The target is a thioredoxin from Spirosoma, possibly one domain of the protein: MNTGRTKRLVPSVTLPVLLTFIPTDDKPYSAVQEMISELQYQLEGKIRVLKIEAAAHPAIVRSFGLQRLPAFILLLQGTELWRQEGMPNTSLLDLLPRNLLPA

The starting binder is a nanobody of 118 residues: QVQLVEYGGGSVQAGGYLRLSCVASGSISGIQINGWYRQAPGKERELVASIIDESWTYYADSVKGRFTISRDNAKNTVYLQMNSLKPEDTAVYYCAAYKDGVFVLSYWGQGTQVTVSS

Modelled complex:
Amino acid sequence: MNTGRTKRLVPSVTLPVLLTFIPTDDKPYSAVQEMISELQYQLEGKIRVLKIEAAAHPAIVRSFGLQRLPAFILLLQGTELWRQEGMPNTSLLDLLPRNLLPA
Amino acid sequence: QVQLVEYGGGSVQAGGYLRLSCVASGSISGIQINGWYRQAPGKERELVASIIDESWTYYADSVKGRFTISRDNAKNTVYLQMNSLKPEDTAVYYCAAYKDGVFVLSYWGQGTQVTVSS
């Protein structure tokens, strides 16, 4: 499909991916998990979500320069479109740049 | 069962190059090869290069500009092109994979030795 960075010619609708860097899973019903679940429900088919346990992957956390957790990074084909570091004051659905998502 | 196998290791002089391949086989639906890790004698395993999503890439500082990760989804294969090799790159190189949705490196290859002599 696209010929970007190393385009492997995979024809498909390419969805943005939301990387979600979460604290340890000692609290599986945390507010973070609830926010992610609501976002996945409302934006089904428009984004993919990848949950990353931050403590298990410190090199990746450092590579994004994250200074606060939880953190959320929206990527499209390797380009960072948006990020939120720290617990948001409102829902992720309100903060995401929805004009950057597919229709 | 998912199986990851690394190919392309070997011995090379400093300044040389090698190309590693990581091939996934078996019940691979929903499995994503993340990238490459290495472990030198007496050291902890470290991330070398990562590919997440379709084309987002990350490199350790020690290899940036010298190594290139790429993916061929049709072959379920991830490559590591290693140029300008240094003795410090000597290690066993492993590939690892995760299942879509949650980034947990649950699948590891057996490793391939890379030896760079001065």

The nanobody's CDR2 and CDR3 loops meet a surface of strands and helices, where the target's hydrophobic V17, L50, I52, I60, F64 and L75 lie alongside its charged R48 and K51. Numbering runs sequentially along each chain, and substitutions are always in the binder. All structures and effects on binding here come from prediction, not from experiment. Each variant is compared with the parent sequence, the best design up to that point.

What happens with E54S, S55R and L105A together? Binder E54 has no steady contact, S55 hydrogen-bonds to the backbone of target Q77, and L105 grazes target H57. Computed binding goes down sharply, and no reliable pose emerges. Arginine may be too large for the serine's place, though it is not tested alone.

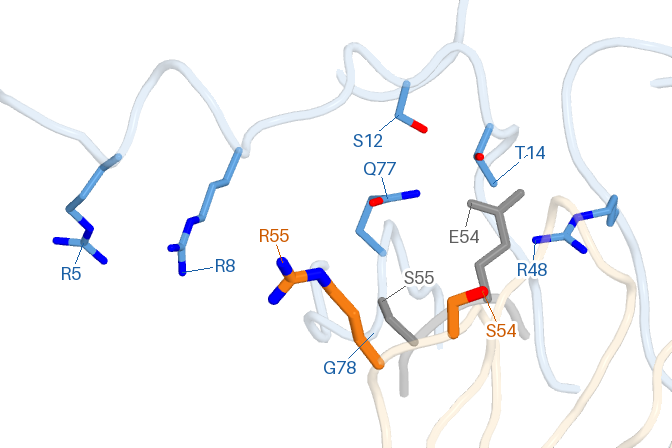
S55R and E54S near target R48, Q77 and G78, with old side chains gray, new ones orange and target residues blue. These views use one predicted model apiece and draw its polar contacts as dashes; a bond that most other predictions lack is treated as absent in the text.

Does I51V matter, at a CDR2 position with no lasting hold on the target? It is predicted to be harmless, with no gain either, so the parent stays. The pose shifts, but valine likewise makes no steady contact.

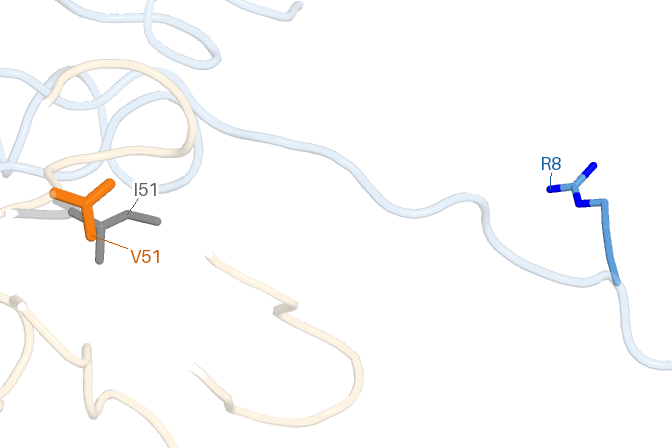
I51V, with target R8.

How about E54N, G101D and F103V? In CDR3, G101 and F103 both form backbone hydrogen bonds with target K51, and F103 also packs against target L50, I52, H57 and I60. The modelled interaction gets weaker, and the binder's placement becomes uncertain. Valine probably cannot cover the patch that the ring does, although the other substitutions may contribute.

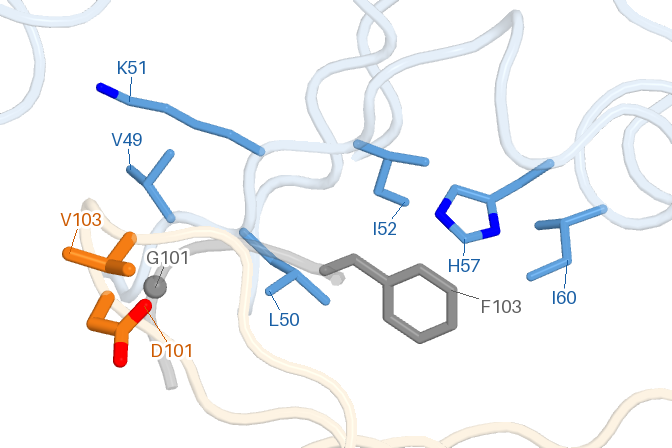
F103V and G101D laid onto the parent's pose, near target L50, K51, I52 and I60.

What of S55D, W56A and F103Q? These change the serine bonded to target Q77, the tryptophan lying on target F64 and L75, and the CDR3 phenylalanine. The set is computed to be very unfavorable, with no dependable pose. Removing aromatic rings from both loops plausibly costs too much hydrophobic packing.

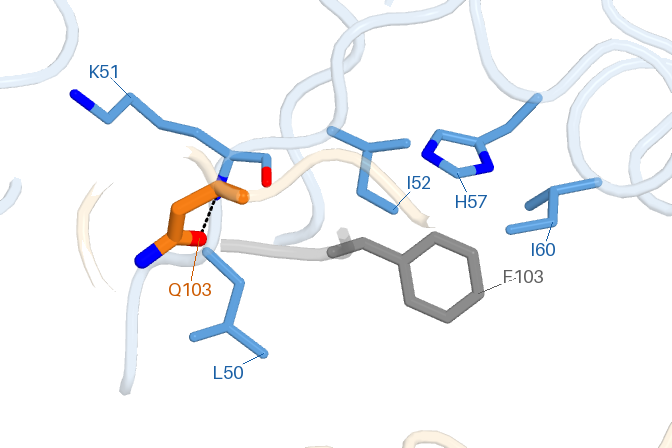
F103Q, with target L50, I52, H57 and I60.

Where do S55R, Y98F and L105D lead? Binder S55 bonds to target Q77, Y98 rests on target L50, and L105 brushes target H57. They are predicted to weaken binding greatly, and the complex is not confidently placed. S55R has now appeared in two such variants, which makes it a suspect without proving the case.

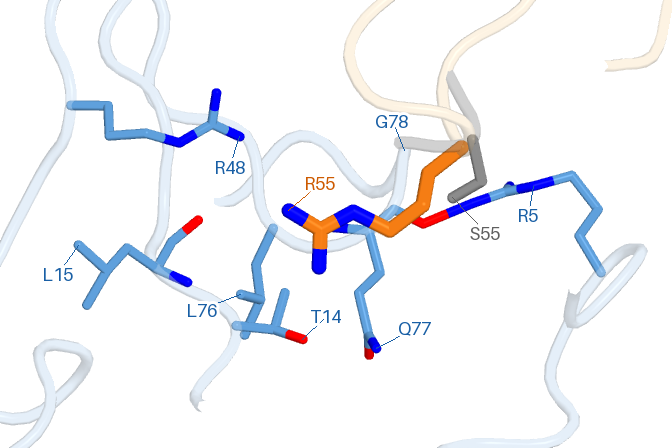
S55R laid onto the parent's pose, near target R48, Q77 and G78.

What do I51P, Y98I and G101A do? Binder I51 makes no steady contact, while Y98 and G101 meet target L50 and K51 respectively. Computed binding falls steeply, leaving no trustworthy pose. Proline lacks a backbone NH and could disturb the strand leading into CDR2, but the CDR3 changes may matter too.

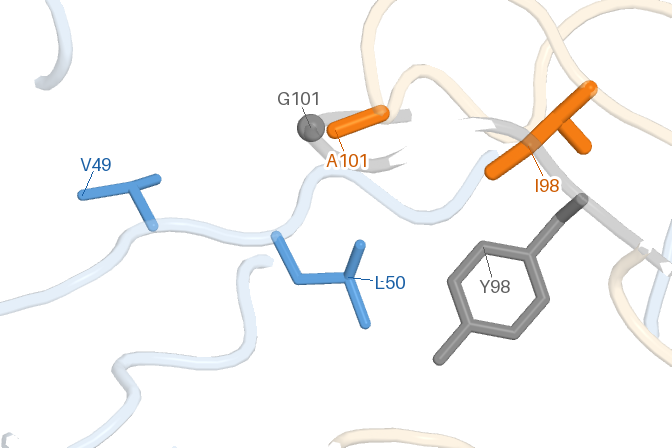
G101A and Y98I, with target V49 and L50.

And I52L, Y58L and L105I? Binder I52 packs on target I60, Y58 on target S63, and L105 only skims target H57. The variant is predicted to be harmful. In a shifted pose, both new leucines touch target I60, L58 keeps target S63, and S55 gains a hydrogen bond to the backbone of target G78. These contacts do not explain the decline.

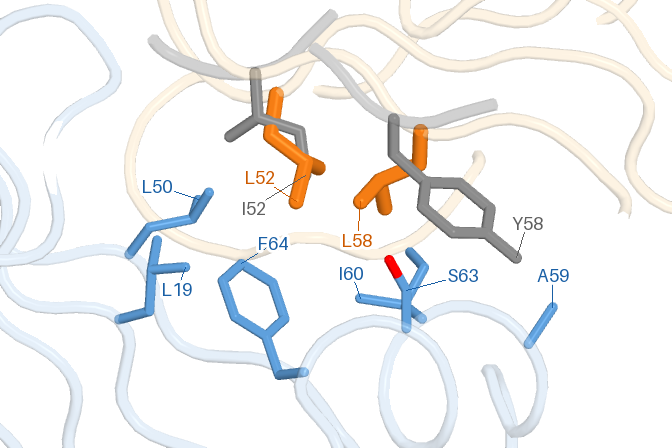
Y58L and I52L, with target L19, I60, S63 and F64.

What follows from I52T, W56F and F103Y? All the original residues cover hydrophobic target surface: I52 at I60, W56 at F64 and L75, and F103 around L50. The modelled interaction gets much weaker, with no settled pose. Smaller or more polar side chains may fit this surface poorly, but their effects cannot be separated.

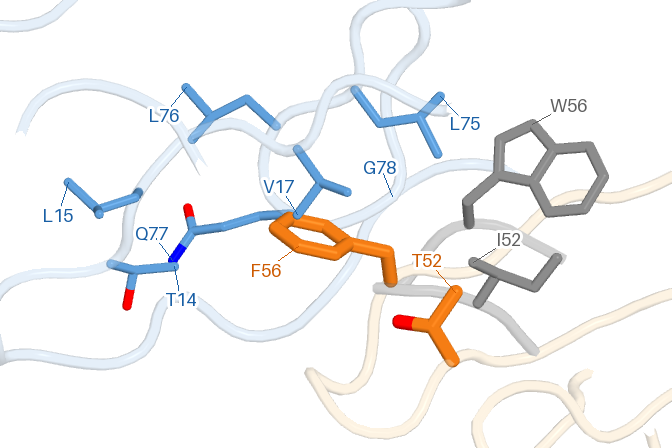
W56F and I52T, with target V17, L75 and Q77.

How do I51P, I52Q and G101K fare? Binder I51 has no regular partner, I52 lies against target I60, and G101 pairs with the backbone of target K51. They are computed to be highly unfavorable, and no convincing pose forms. The proline, a polar group on hydrophobic surface and a lysine near the target's lysine are all possible causes.

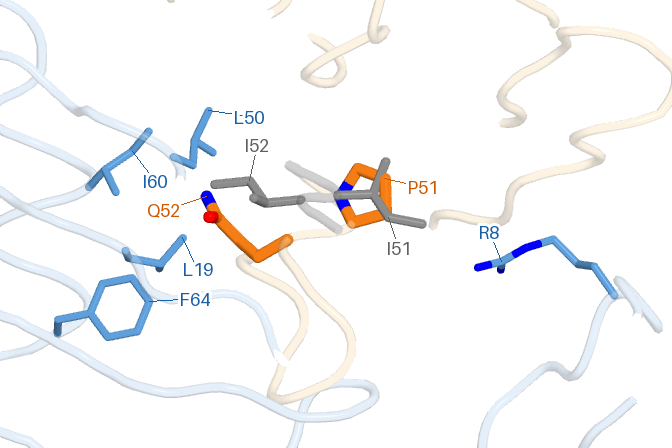
I52Q and I51P laid onto the parent's pose, near target L19, L50, I60 and F64.

What does D53Y do alone? This CDR2 aspartate touches target V17 and forms a salt bridge with target R48. The substitution is predicted to strengthen binding, and the variant becomes the parent sequence. Tyrosine packs on both target residues, and binder I52 now reaches target L50. A ring lying along the arginine's long side chain apparently more than repays the lost charge pair.

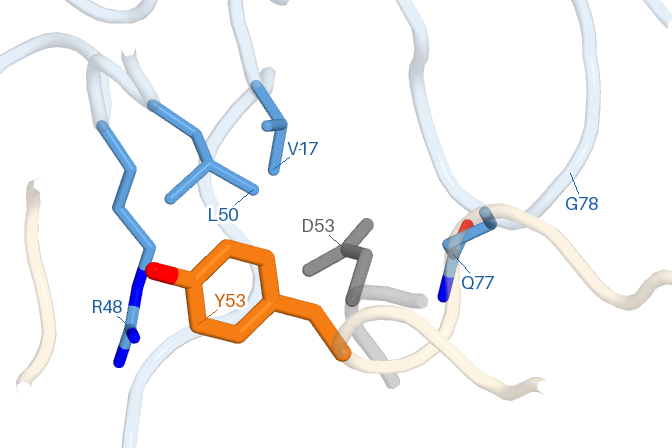
D53Y, with target V17, R48 and L50.

What about Y58V, D100T and G101D? In the new parent, Y58 packs on target A59 and S63, D100 forms a salt bridge with target R48, and G101 bonds to the backbone of target K51. Computed binding drops a long way. The pose moves: V58 adds target I60 and binder I33 reaches target I52 and H57, but T100 and D101 make only glancing contact, and S55 loses target L75 and G78. Giving up both CDR3 polar links may outweigh the new packing.

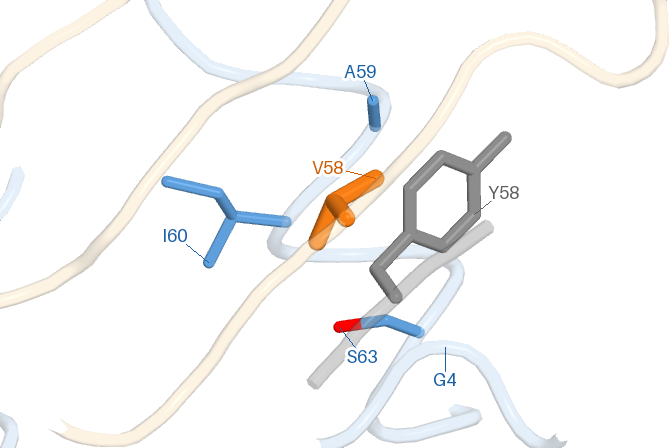
Y58V, with target A59, I60 and S63.

What is the effect of S55L? Here the serine sits against target V17 and L75 and shares a backbone hydrogen bond with target G78. Leucine is predicted to be very harmful. It loses those contacts and packs on target Q77 instead, which suggests that the spot is too tight for a large side chain, even a hydrophobic one.

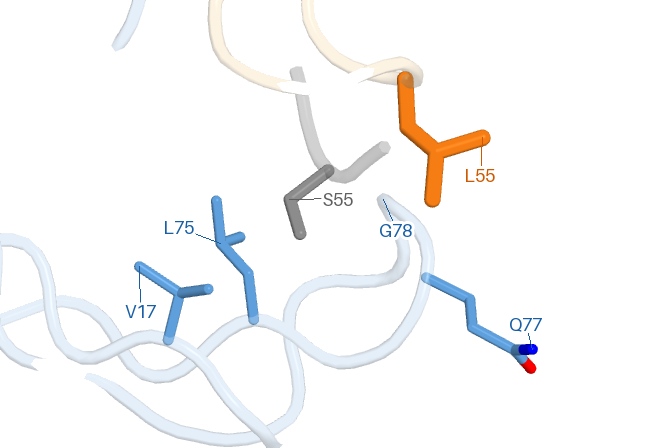
S55L, with target V17, L75, Q77 and G78.

How do Y53W, Y98P and F103Y combine? Binder Y53 covers target V17 and R48, while Y98 and F103 share target L50. The modelled interaction gets far weaker, and the pose is unresolved. Proline might distort the base of CDR3, though the ring changes cannot be cleared.

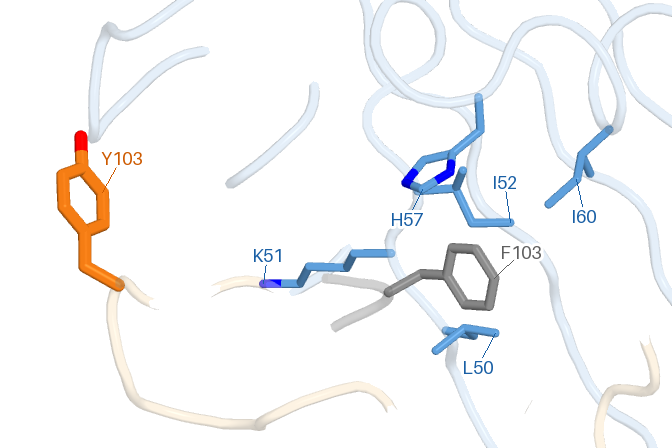
F103Y laid onto the parent's pose, near target L50, I52, H57 and I60.

What comes of Y98S, G101M and F103W? The existing residues hold target L50, the K51 backbone and the patch around I60. This set is predicted to weaken binding severely. M101 and W103 keep their predecessors' contacts, but S98 has no steady partner and binder S55 leaves target L75. The lost packing may be responsible, or the bulkier residues may fit less well.

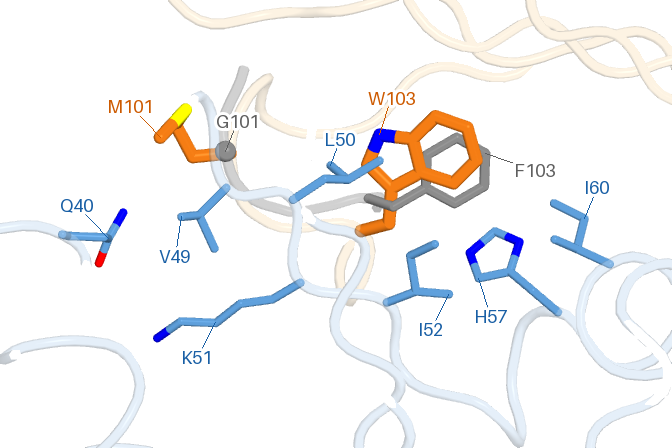
F103W and G101M, with target L50, K51, H57 and I60.

What if Q32G accompanies Y58V and D100T? Q32, in CDR1, just grazes target R48, D100 forms a salt bridge with it, and Y58 rests on target A59 and S63. Computed binding goes up, and this variant is the new parent. The binder shifts, so that V58 packs on target A59 and I60, T100 packs on target L50 and bonds to the K51 backbone, and I33 meets target L50, I52 and H57. Binder S55 gives up target L75 and its backbone pairing with G78.

The same Y58V and D100T did badly alongside G101D, so the difference lies in adding G32, keeping G101, or both. Glycine may give the loops room to settle.

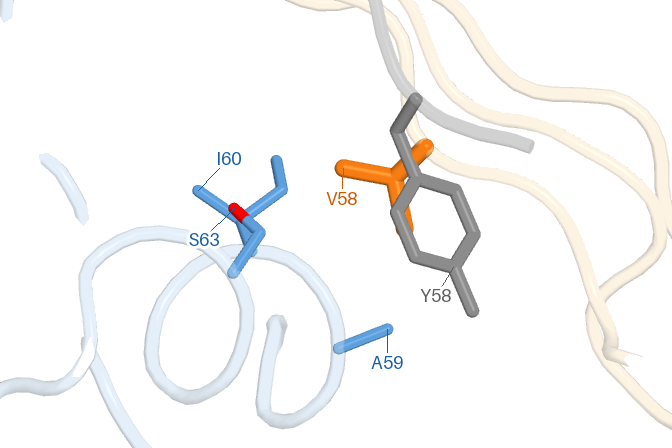
Y58V, with target A59, I60 and S63.

From here, what do Y53D, G101D and V104G bring? Binder Y53 packs on target V17, R48 and L50, G101 makes a backbone hydrogen bond to target K51, and V104 touches target K51 and E53. The combination is computed to be favorable and is carried forward. D53 restores the salt bridge with target R48, T100 pairs backbone to backbone with target K51, and F103 gains target I22, while D101 and G104 barely make contact.

No substitution can take sole credit. Still, G101D has appeared in losing variants and Y53D undoes an earlier gain, so their value seems to depend on pose and neighbors.

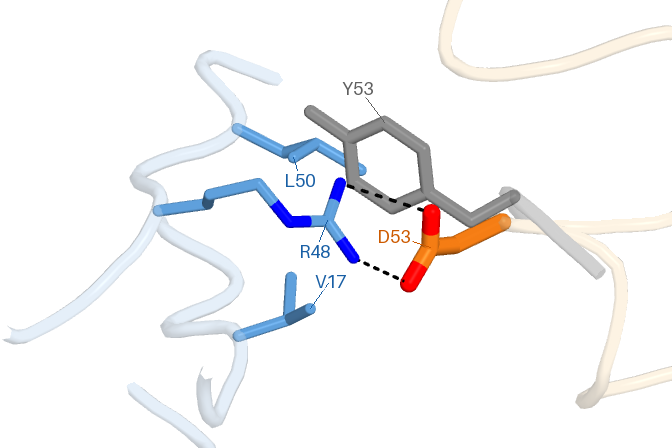
Y53D, with target V17, R48 and L50.

What does Y98W change, now that the tyrosine lies on target H57? Computed binding stays about level, and the parent is kept. Tryptophan packs on the same histidine, so either ring seems to serve.

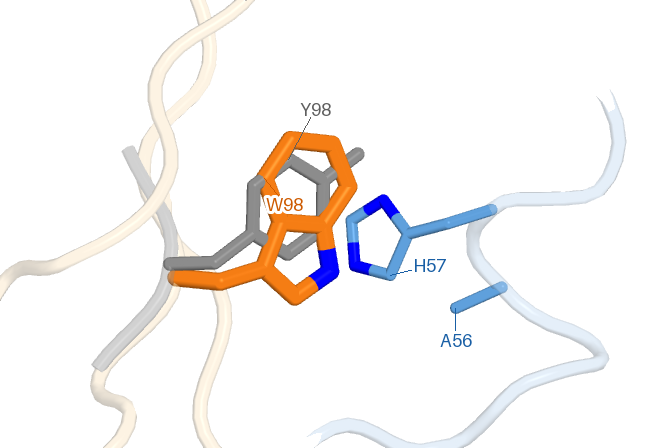
Y98W, with target A56 and H57.

And F103Y by itself? The phenylalanine now packs on target I22, Q33, K51 and E53. The substitution is predicted to be harmless, and is not adopted. Tyrosine retains only target I22 and E53, but this more polar setting may accommodate its hydroxyl.

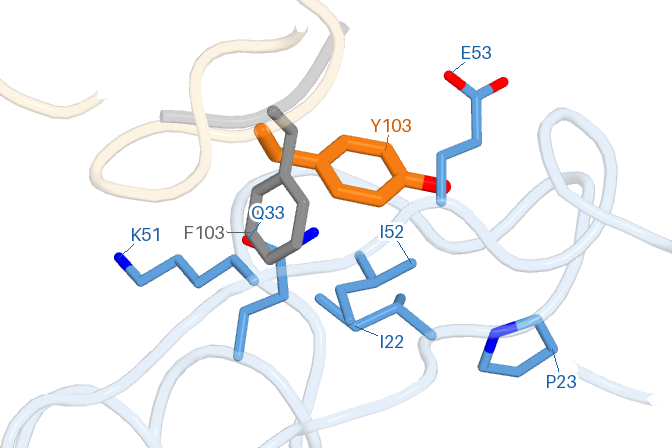
F103Y, with target I22, Q33, K51 and E53.

What happens with S55N, T100V and F103H? Binder S55 touches target Q77 and bonds to the G78 backbone, T100 holds target L50 and K51, and F103 lies by target I22. The modelled interaction gets much weaker. V100 preserves the threonine's contacts, but N55 loses the hydrogen bond, H103 only brushes target Q33 and E53, and binder S50 leaves target I60. The losses at 55 and 103 are the likelier causes.

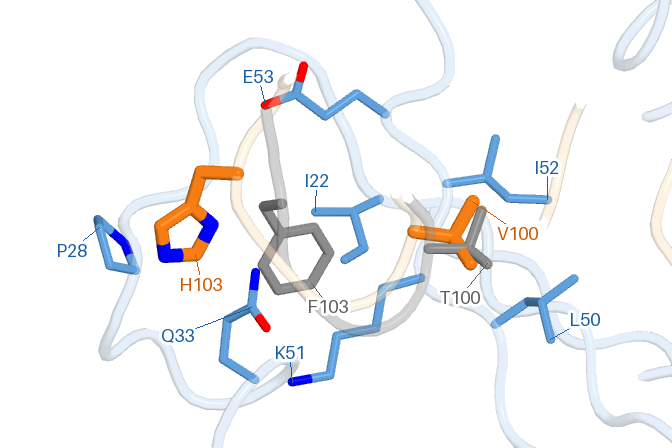
F103H and T100V, with target I22, Q33, L50, K51 and E53.

The best design overall carries Q32G, Y58V, D100T, G101D and V104G, with position 53 back at aspartate. Its modelled interface is confident, and its predicted binding is far stronger than at the start: QVQLVEYGGGSVQAGGYLRLSCVASGSISGIGINGWYRQAPGKERELVASIIDESWTVYADSVKGRFTISRDNAKNTVYLQMNSLKPEDTAVYYCAAYKTDVFGLSYWGQGTQVTVSS

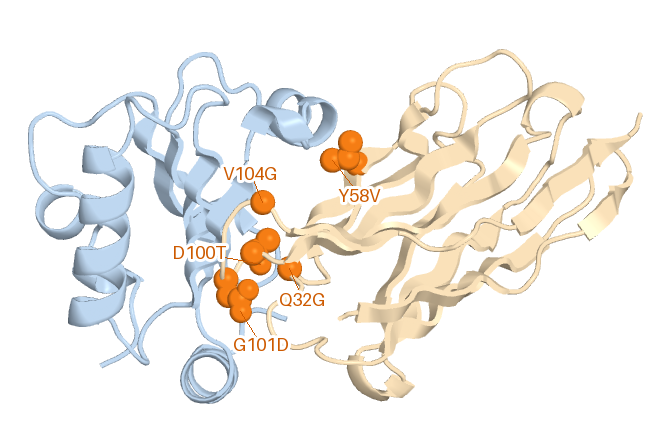
The final complex, with the target pale blue, the binder pale orange and side chains that differ from the start as orange spheres.

What, then, does this target want? The predictions favor hydrophobic cover around target I60, supplied by binder I33, I52 and V58 with help from S50, and a large ring at binder 56 that lies on target F64 and L75 and hydrogen-bonds to S63. They favor a small serine at 55 beside target Q77 and G78 and, in the final pose, aspartate at 53 facing target R48. In CDR3, they favor threonine at 100 against target L50 and the K51 backbone, tyrosine or tryptophan at 98 on target H57, and phenylalanine or tyrosine at 103 on target I22.

The clearest thing to avoid is bulk at 55. Prolines at 51 or 98, polar residues at 52, and smaller side chains at 56 or 103 also look risky, although that evidence comes only from combined substitutions.